# Shaping an antibody against a phage aminoacyl-tRNA hydrolase

The target is an aminoacyl-tRNA hydrolase from the Vequintavirinae, a group of bacteriophages, and the sequence used may be just one domain. The site spans several helices, a stretch of strand and nearby loops, mixing acidic side chains with exposed aromatic rings.

Target sequence: MYFLVNQYIMGIQAGIQPGHAACELLADYWDEPRDNPKVKLIEQWLKKDKTFIVLDGGYQQRMYEFADKIPSSIPFAYFHEEEDALNGALTAIAFVLPDYFYDVKLDEDGEAPAGYFEEGDFCQWVDFTETERNFITELKKFHLKRG

The binder is an antibody Fv, with heavy (HC) and light (LC) chain variable domains.

Starting design: VH: QVQLQQSDAELVKPGASVKISCKASGYNANKRLMHWAKQKPEQGLEWIGYILPLANYIKYNEKFKGKATLTADKSSSTAYMQLNSLTSEDSAVYFCKRRNIDHWGQGTTLTVSS VL: DIQMTQSPASLSVSVGETVTITCRASENINNDLAWYQQKQGKSPQLLVYAASNLADGVPSRFSGSGSGTQYSLKINSLQSEDFGSYYCQHTYGTPYTFGGGTRLEIK

Here is the predicted structure of the unmutated complex.
């Protein structure tokens, strides 16, 4: 599961806020049919390794603008603190992507590659869709959260 | 069960203002976007904007800036859209809706008559 | 802003026929396109999301396709309950603009 975390969230909170966002995402899909493709993405993450990939989301406006462009096939959720804690600030966004996005690197022009080698009995080349390439390009502009 | 219950139809005079409500139940509406749309029979659907109630974060379609004002009452899980300086062009059905899980309010018919 | 051009504006067809409705975006929307059905006096209902994914409970006679700037909704073997209005909407950044709609009338 991927997370954008607000740049002002530091220390132990950089771990806690993703956890809250993950709970909001799971709650949104709790009663959805098991054959829903978004539910299948969530279940794959839940049943495999439950990996958190925590990115520095920058400031709140940048995080909202990214979320406005998340493809409708991608399950996502916001987490906002309570009004009395951080004045209702956006602290984290959680979303689930297929595992093959994990190791993708942008090319010299700052664009996503045309595809990837799929692991299995044999290495196979798989083309990214145009949607995947564009989303990978935007996603890779974010850095890992340092704490 | 998720439900979006909108306020009743309104009949108003030109130049007035109206406030349409959308009461959410069955989920944490304060932490989710509430979208608004306008529908005229001959012009179809138009996206007005969204509000995130907890943060009071609001995005408008530029076409509706100054016409529509989005607000929310967090204690009642109710979103509001106020329409100002009404003209006959504002006569339409207005919907609230959720994005990630497809739920629509039942619609609120606004009639602006001279 | 991204404009959505939907065609045809109206269509009169018989039960059992196949219908295709198209949407053209003014720029690449990366398959972030939804199709809605609206029956008279009702709220819109989601048919297709992300260009090609059927929403829960939608009959398999509906299908979405397309990429880049051009998208289609196809209805195979039209049923009497399928008449009404159809709208596309992109959800690739705000504003989330709709197509002009297609009124599907059954002869």
């Amino acid at each position: 599961m991927y997370f954008l975390v607000n740049q002002y969230i530091m220390g132990i909170q950089a771990g806690i806020q993703p956890g809250h966002a993950a709970c909001e995402l799971l709650a949104d899909y709790w009663d959805e049919p098991r054959d829903n493709p978004k539910v299948k993405l969530i279940e794959q993450w839940l049943k495999k390794d439950k990996t958190f990939i925590v990115l520095d989301g920058g400031y709140q406006q940048r995080m909202y603008e990214f979320a406005d462009k998340i493809p409708s096939s991608i399950p996502f959720a916001y987490f906002h603190e309570e009004e009395d804690a951080l004045n209702g600030a956006l602290t984290a966004i959680a979303f689930v992507l297929p595992d093959y996005f994990y190791d993708v690197k942008l090319d010299e022009d700052g664009e996503a590659p045309a595809g990837y080698f799929e692991e299995g009995d044999f290495c196979q080349w798989v083309d990214f869709t145009e949607t995947e390439r564009n989303f990978i390009t935007e996603l890779k502009k974010f850095h890992l959260k340092r704490g | 069960q998720v439900q979006l219950q909108q306020s009743d139809a309104e009949l108003v005079k030109p130049g007035a203002s109206v406030k349409i409500s959308c009461k959410a139940s069955g989920y944490n509406a304060n932490k989710r976007l509430m979208h608004w749309a306008k529908q005229k029979p001959e012009q179809g659907l138009e996206w007005i904007g969204y509000i995130l109630p907890l943060a009071n974060y609001i995005k408008y379609n530029e076409k509706f800036k100054g016409k529509a004002t989005l607000t929310a009452d967090k204690s009642s899980s109710t979103a509001y859209m106020q329409l100002n300086s009404l003209t006959s062009e504002d006569s339409a059905v207005y919907f609230c809706k959720r994005r990630n899980i497809d739920h629509w309010g039942q619609g609120t018919t606004l009639t602006v008559s001279s | 802003d991204i404009q959505m051009t939907q065609s045809p504006a109206s269509l009169s067809v018989s039960v059992g026929e196949t219908v295709t409705i198209t949407c053209r975006a003014s720029e690449n929307i990366n398959n972030d396109l939804a199709w809605y059905q609206q029956k008279q006096g009702k709220s819109p209902q989601l048919l297709v999301y992300a260009a090609s994914n059927l929403a829960d409970g939608v009959p398999s006679r509906f299908s979405g396709s397309g990429s880049g700037t051009q998208y289609s909704l196809k209805i195979n073997s039209l049923q009497s309950e399928d008449f009404g209005s159809y709208y596309c909407q992109h959800t690739y950044g705000t504003p989330y603009t709709f197509g002009g709609g297609t009124r599907l009338e059954i002869k």

Binder residues always carry HC or LC, and residues without a prefix belong to the target. Numbering is sequential along each chain and follows no antibody scheme. All structures and binding effects here are computed, and none has been measured. Each variant is made from the running best and compared with it.

## The target's surface from D68 to F76

What happens when LC D32K and LC T94R are made together? The pair is predicted to weaken binding greatly. In CDR-L1, LC D32 packs against P71 and hydrogen-bonds to both the side chain and backbone of S72, while LC T94 in CDR-L3 only grazes D68. The variant cannot be placed reliably on the target, so its new contacts are unknown. A long, positive lysine probably cannot replace aspartate as a hydrogen-bond acceptor, but either edit could be responsible. Neither is kept.

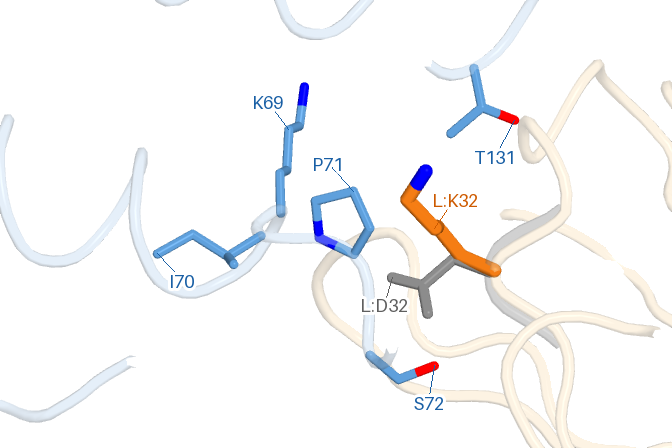
LC D32K near K69, I70, P71, S72 and T131, with the variant laid onto the earlier pose; in close-ups the old side chain is gray, the new one orange and the target's residues blue. Dashes in these pictures mark polar contacts in a single prediction; the text goes by what most predictions agree on, which may be fewer bonds.

How does HC N100Q, in CDR-H3, fare? It is predicted to strengthen binding and becomes the running best. The asparagine packs against F76 and bonds to K38 through its own backbone. Glutamine still lies against F76 and now hydrogen-bonds to that residue's backbone. Its extra methylene plausibly brings the amide within reach of the strand.

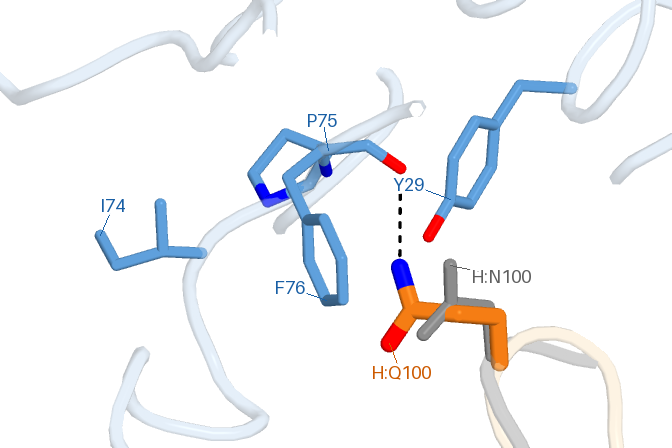
HC N100Q with Y29, I74, P75 and F76.

What comes of pairing LC D56F with LC G93D? Predicted binding weakens, and both edits are dropped. In CDR-L2, LC D56 touches P33 but lies near the like charge of D35, whereas phenylalanine packs against both. In CDR-L3, LC G93 makes a backbone-to-backbone hydrogen bond with D68. Aspartate loses that bond and puts a negative charge beside D68, although it forms a salt bridge with K69. LC Y92 also loses its packing on K69. The disturbance around D68 seems the likelier cause, but the edits are not tested separately.

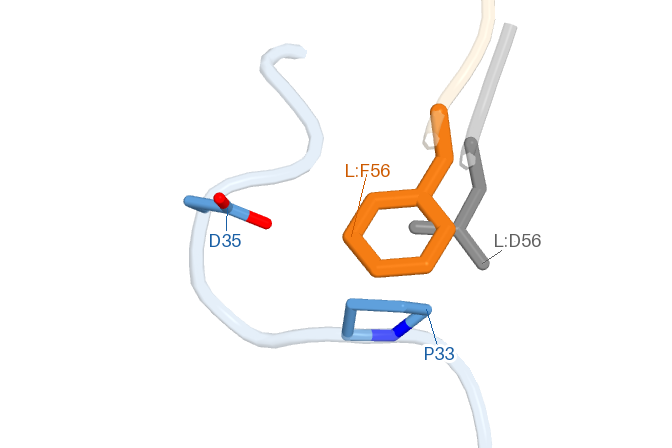
LC D56F with P33 and D35.

## CDR-L1 and the helix bearing T131

Does LC N31D make a difference? Binding is predicted to stay about the same, so the running best stands. The asparagine hardly reaches T131, while aspartate packs against it and forms a hydrogen bond. HC R32 also picks up a bond to the backbone of E24. These gains bring no clear benefit, perhaps because a carboxylate must give up favorable contacts with water to bond here.

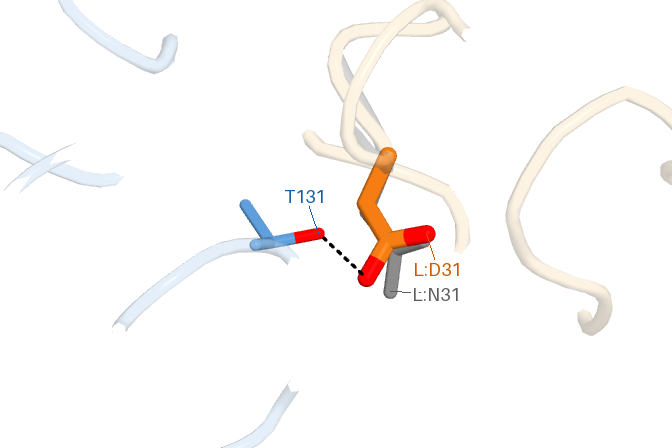
LC N31D with T131.

What about the neighboring edit, LC N30Y? The tyrosine is predicted to strengthen binding and is carried forward. LC N30 packs on T131 and N134 and hydrogen-bonds to N134. Tyrosine lies against E130 and N134 and preserves the bond from its own backbone to T131, while LC Y92 takes over hydrogen bonding to N134. The broad ring probably covers more of the helix at little cost in polar contacts.

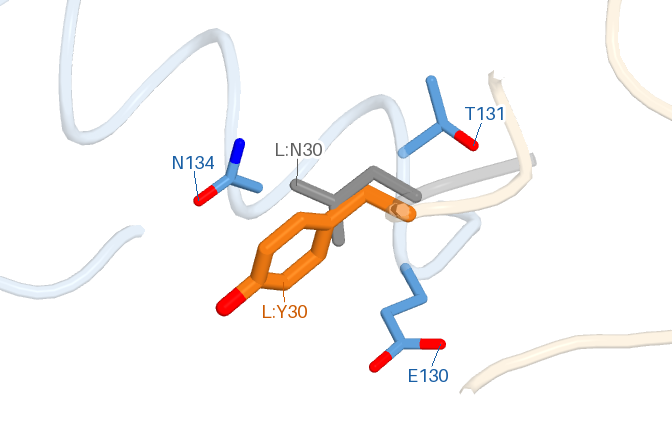
LC N30Y with E130, T131 and N134.

## CDR-H1 and the target's acidic residues

What does HC R32H do? A large weakening of binding is predicted, and the edit is discarded. The arginine forms salt bridges with E24 and D28, one helical turn apart. With histidine, no dependable pose emerges. Being shorter and mostly neutral, histidine is unlikely to span two carboxylates, which suggests that this arginine anchors the complex.

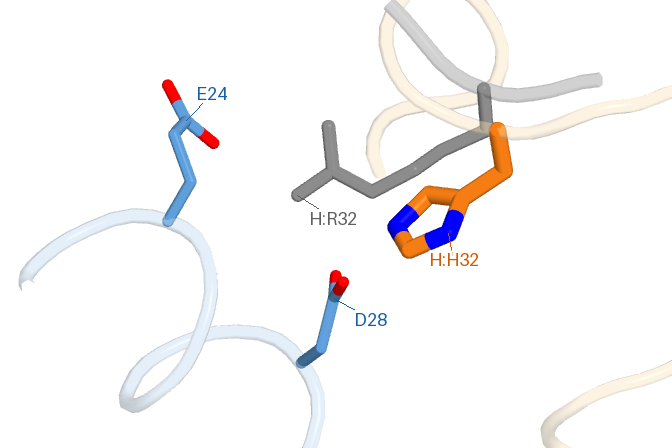
HC R32H with E24 and D28, the variant laid onto the earlier pose.

Does exchanging one positive residue for another matter in HC K31R? It is predicted to strengthen binding, giving a new running best. Lysine forms salt bridges with E24 and E82. Arginine keeps the one with E82, packs on F79 and hydrogen-bonds to the backbone of H80. Its flat guanidinium group, rich in hydrogen-bond donors, appears to suit this strand. Elsewhere, LC Y30 gains packing on T131 and LC A50 on S72, while HC L52 loses touch with Y64 and HC Q100 loses a backbone bond to K38.

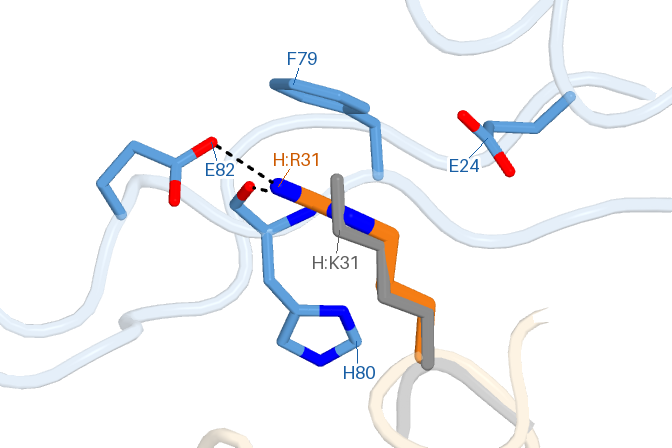
HC K31R with E24, F79, H80 and E82.

## CDR-H3 and CDR-H2 among the aromatic residues

How does the design respond to HC I101T? The edit is predicted to weaken binding and is left behind. Isoleucine in CDR-H3 packs against Y29 and E32, but the smaller, more polar threonine only brushes E32. Next door, HC Q100 loses both its packing and its hydrogen bond at F76, although HC R99 now touches that ring. The isoleucine may therefore both fill space and hold the loop in position.

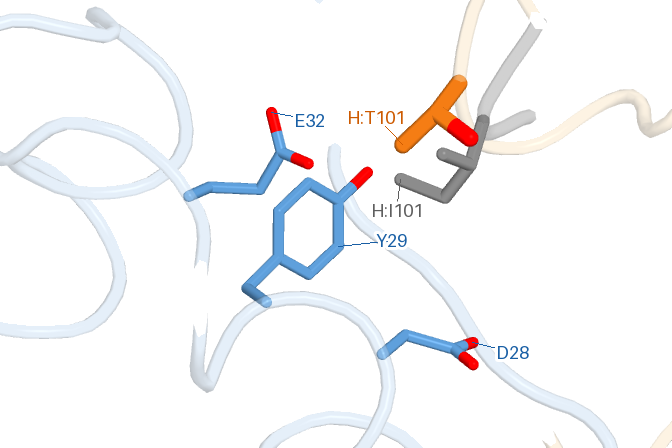
HC I101T with D28, Y29 and E32.

What is the effect of HC Y57W in CDR-H2? Predicted binding is essentially unchanged, and tyrosine stays. It hydrogen-bonds to Q61 and packs on Y64, whereas tryptophan packs on both without the bond. The light chain also loses some packing at T131 and S72. The larger ring's added contact may roughly offset these losses.

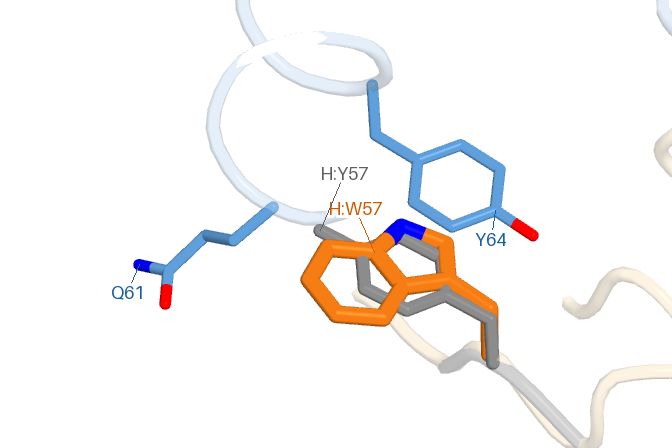
HC Y57W with Q61 and Y64.

What follows from combining HC L52F and LC N31E? Together they are predicted to strengthen binding, and both enter the running best. In CDR-H2, phenylalanine packs against Y78 and H80 just as leucine does, though a ring may fit these aromatic partners more fully. LC E31 turns a marginal contact with T131 into a hydrogen bond. HC A55 gains packing on H80, while the bond from HC Y57 to Q61 and the salt bridge from HC K74 to E83 disappear. The similar bond made by LC N31D brought no clear gain, which hints at the phenylalanine, but neither edit is isolated.

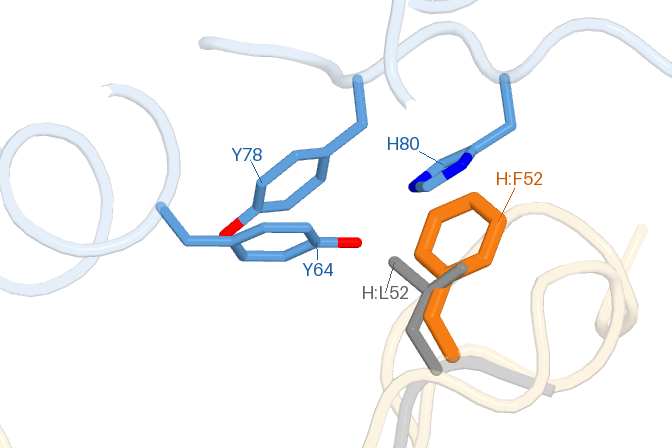
HC L52F with Y64, Y78 and H80.

Where does HC Q100G lead? It leads to weaker predicted binding, so glutamine remains. Glycine makes no lasting contact with the target, giving up both the packing on F76 and the bond to its backbone. Together with the earlier comparison to asparagine, this suggests that the position needs enough side chain to reach the strand.

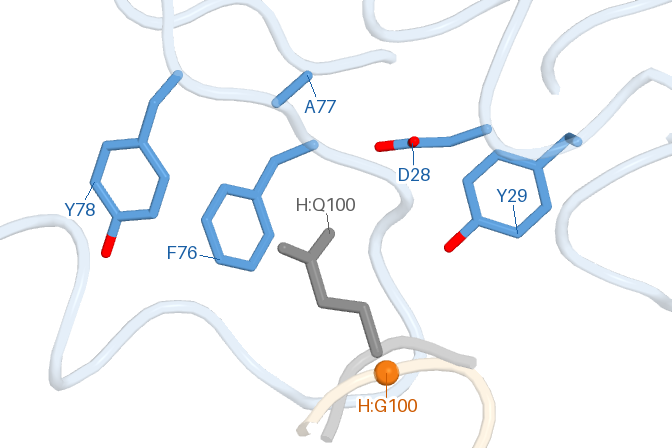
HC Q100G with D28, Y29, F76, A77 and Y78.

## The surfaces around D28 and D68

What if HC R31K and HC R32H are introduced together? They are predicted to weaken binding severely, and neither is retained. In the running best, HC R31 engages F79 and the H80 backbone, while HC R32 grips E24 and D28. The variant adopts a different pose, with HC K31 forming a salt bridge to D28 and HC H32 resting on F76. Each position has already favored arginine in a single-edit comparison, so both edits may contribute, with the histidine probably costing more.

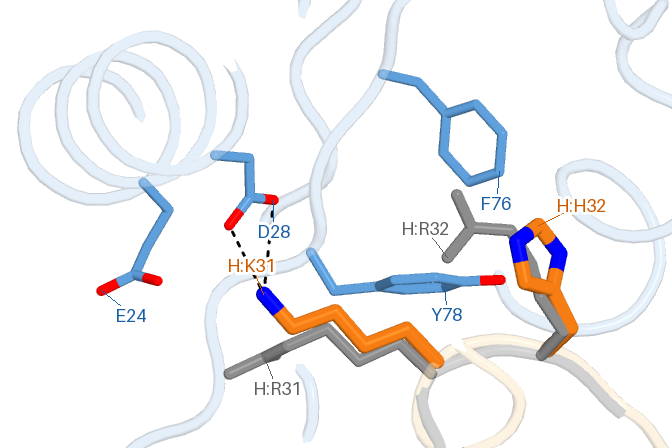
HC R31K and HC R32H with E24, D28, F76 and Y78, the old binder laid onto the new pose.

How does HC I101R compare? Binding is predicted to weaken, and isoleucine is kept. Arginine still packs on E32, adds a salt bridge to it and hydrogen-bonds to the backbone of D28, but the packing on Y29 is gone. Across the interface, LC Y49, LC A50 and LC T91 lose contacts with S72, despite a new backbone bond there from LC A50 and a restored bridge from HC K74 to E83. Both threonine and arginine give up Y29, suggesting that nonpolar contact with this ring matters more than pairing charges.

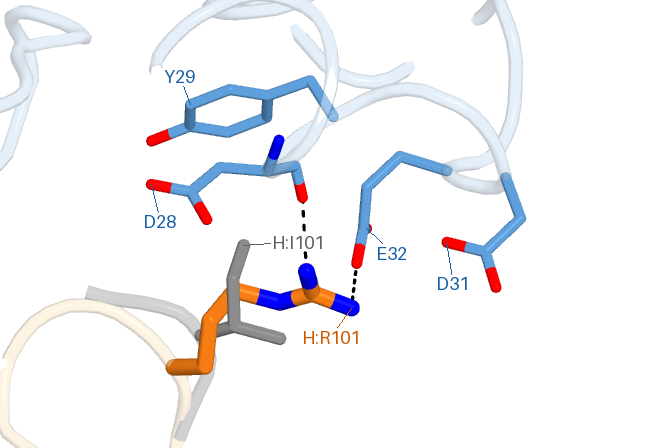
HC I101R with D28, Y29, D31 and E32.

What does LC G93F bring? It is predicted to weaken binding sharply and is not adopted. Phenylalanine packs on K69 but loses glycine's backbone bond with D68. LC Y49 and LC A50 stop packing on S72 and LC T91 loses its bond there, though LC A50 gains one. Aspartate at this position also broke the D68 bond, so glycine's small size or backbone freedom probably allows the close approach.

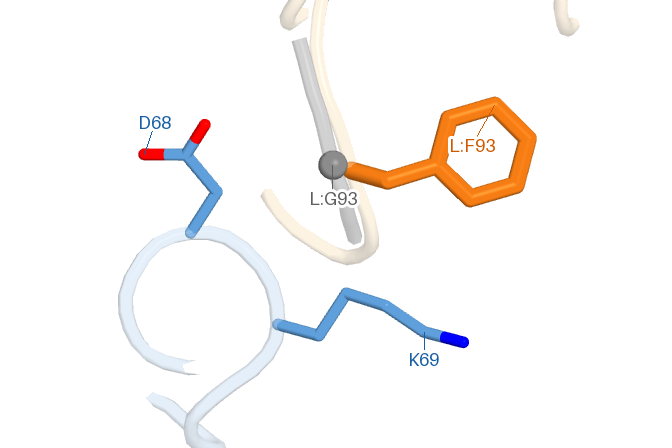
LC G93F with D68 and K69.

## The whole interface

The best design overall carries HC K31R, HC L52F, HC N100Q, LC N30Y and LC N31E. It is predicted to bind far more strongly than the starting design, and its interface is modelled with confidence.

Final design: VH: QVQLQQSDAELVKPGASVKISCKASGYNANRRLMHWAKQKPEQGLEWIGYIFPLANYIKYNEKFKGKATLTADKSSSTAYMQLNSLTSEDSAVYFCKRRQIDHWGQGTTLTVSS VL: DIQMTQSPASLSVSVGETVTITCRASENIYEDLAWYQQKQGKSPQLLVYAASNLADGVPSRFSGSGSGTQYSLKINSLQSEDFGSYYCQHTYGTPYTFGGGTRLEIK

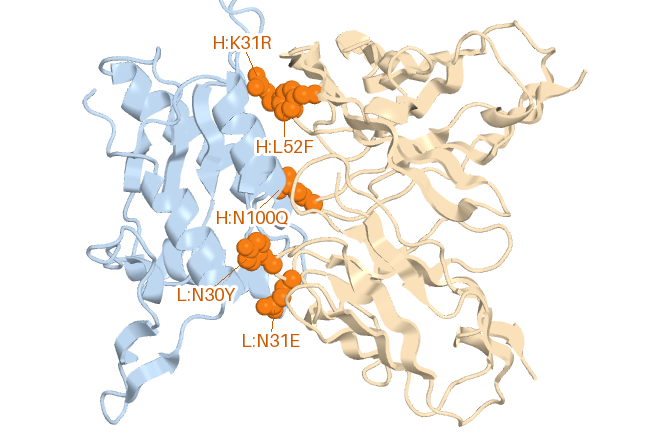
The whole final complex, with the target pale blue, the binder pale orange and side chains that differ from the start as orange spheres.

On the heavy chain, the predictions favor arginine at HC 32 to span E24 and D28, and at HC 31 to reach F79 and H80. They prefer glutamine at HC 100 against F76 and nonpolar isoleucine at HC 101 against Y29. Either tyrosine or tryptophan serves at HC 57.

On the light chain, they favor tyrosine at LC 30 along the helix, glycine at LC 93 beside D68 and, less certainly, aspartate at LC 32 for S72. Phenylalanine at HC 52 and glutamate at LC 31 are supported only as a pair. The predictions argue against histidine at HC 32, removing the side chain at HC 100, adding one at LC 93, or trading the packing on Y29 for a salt bridge, even on so acidic a surface.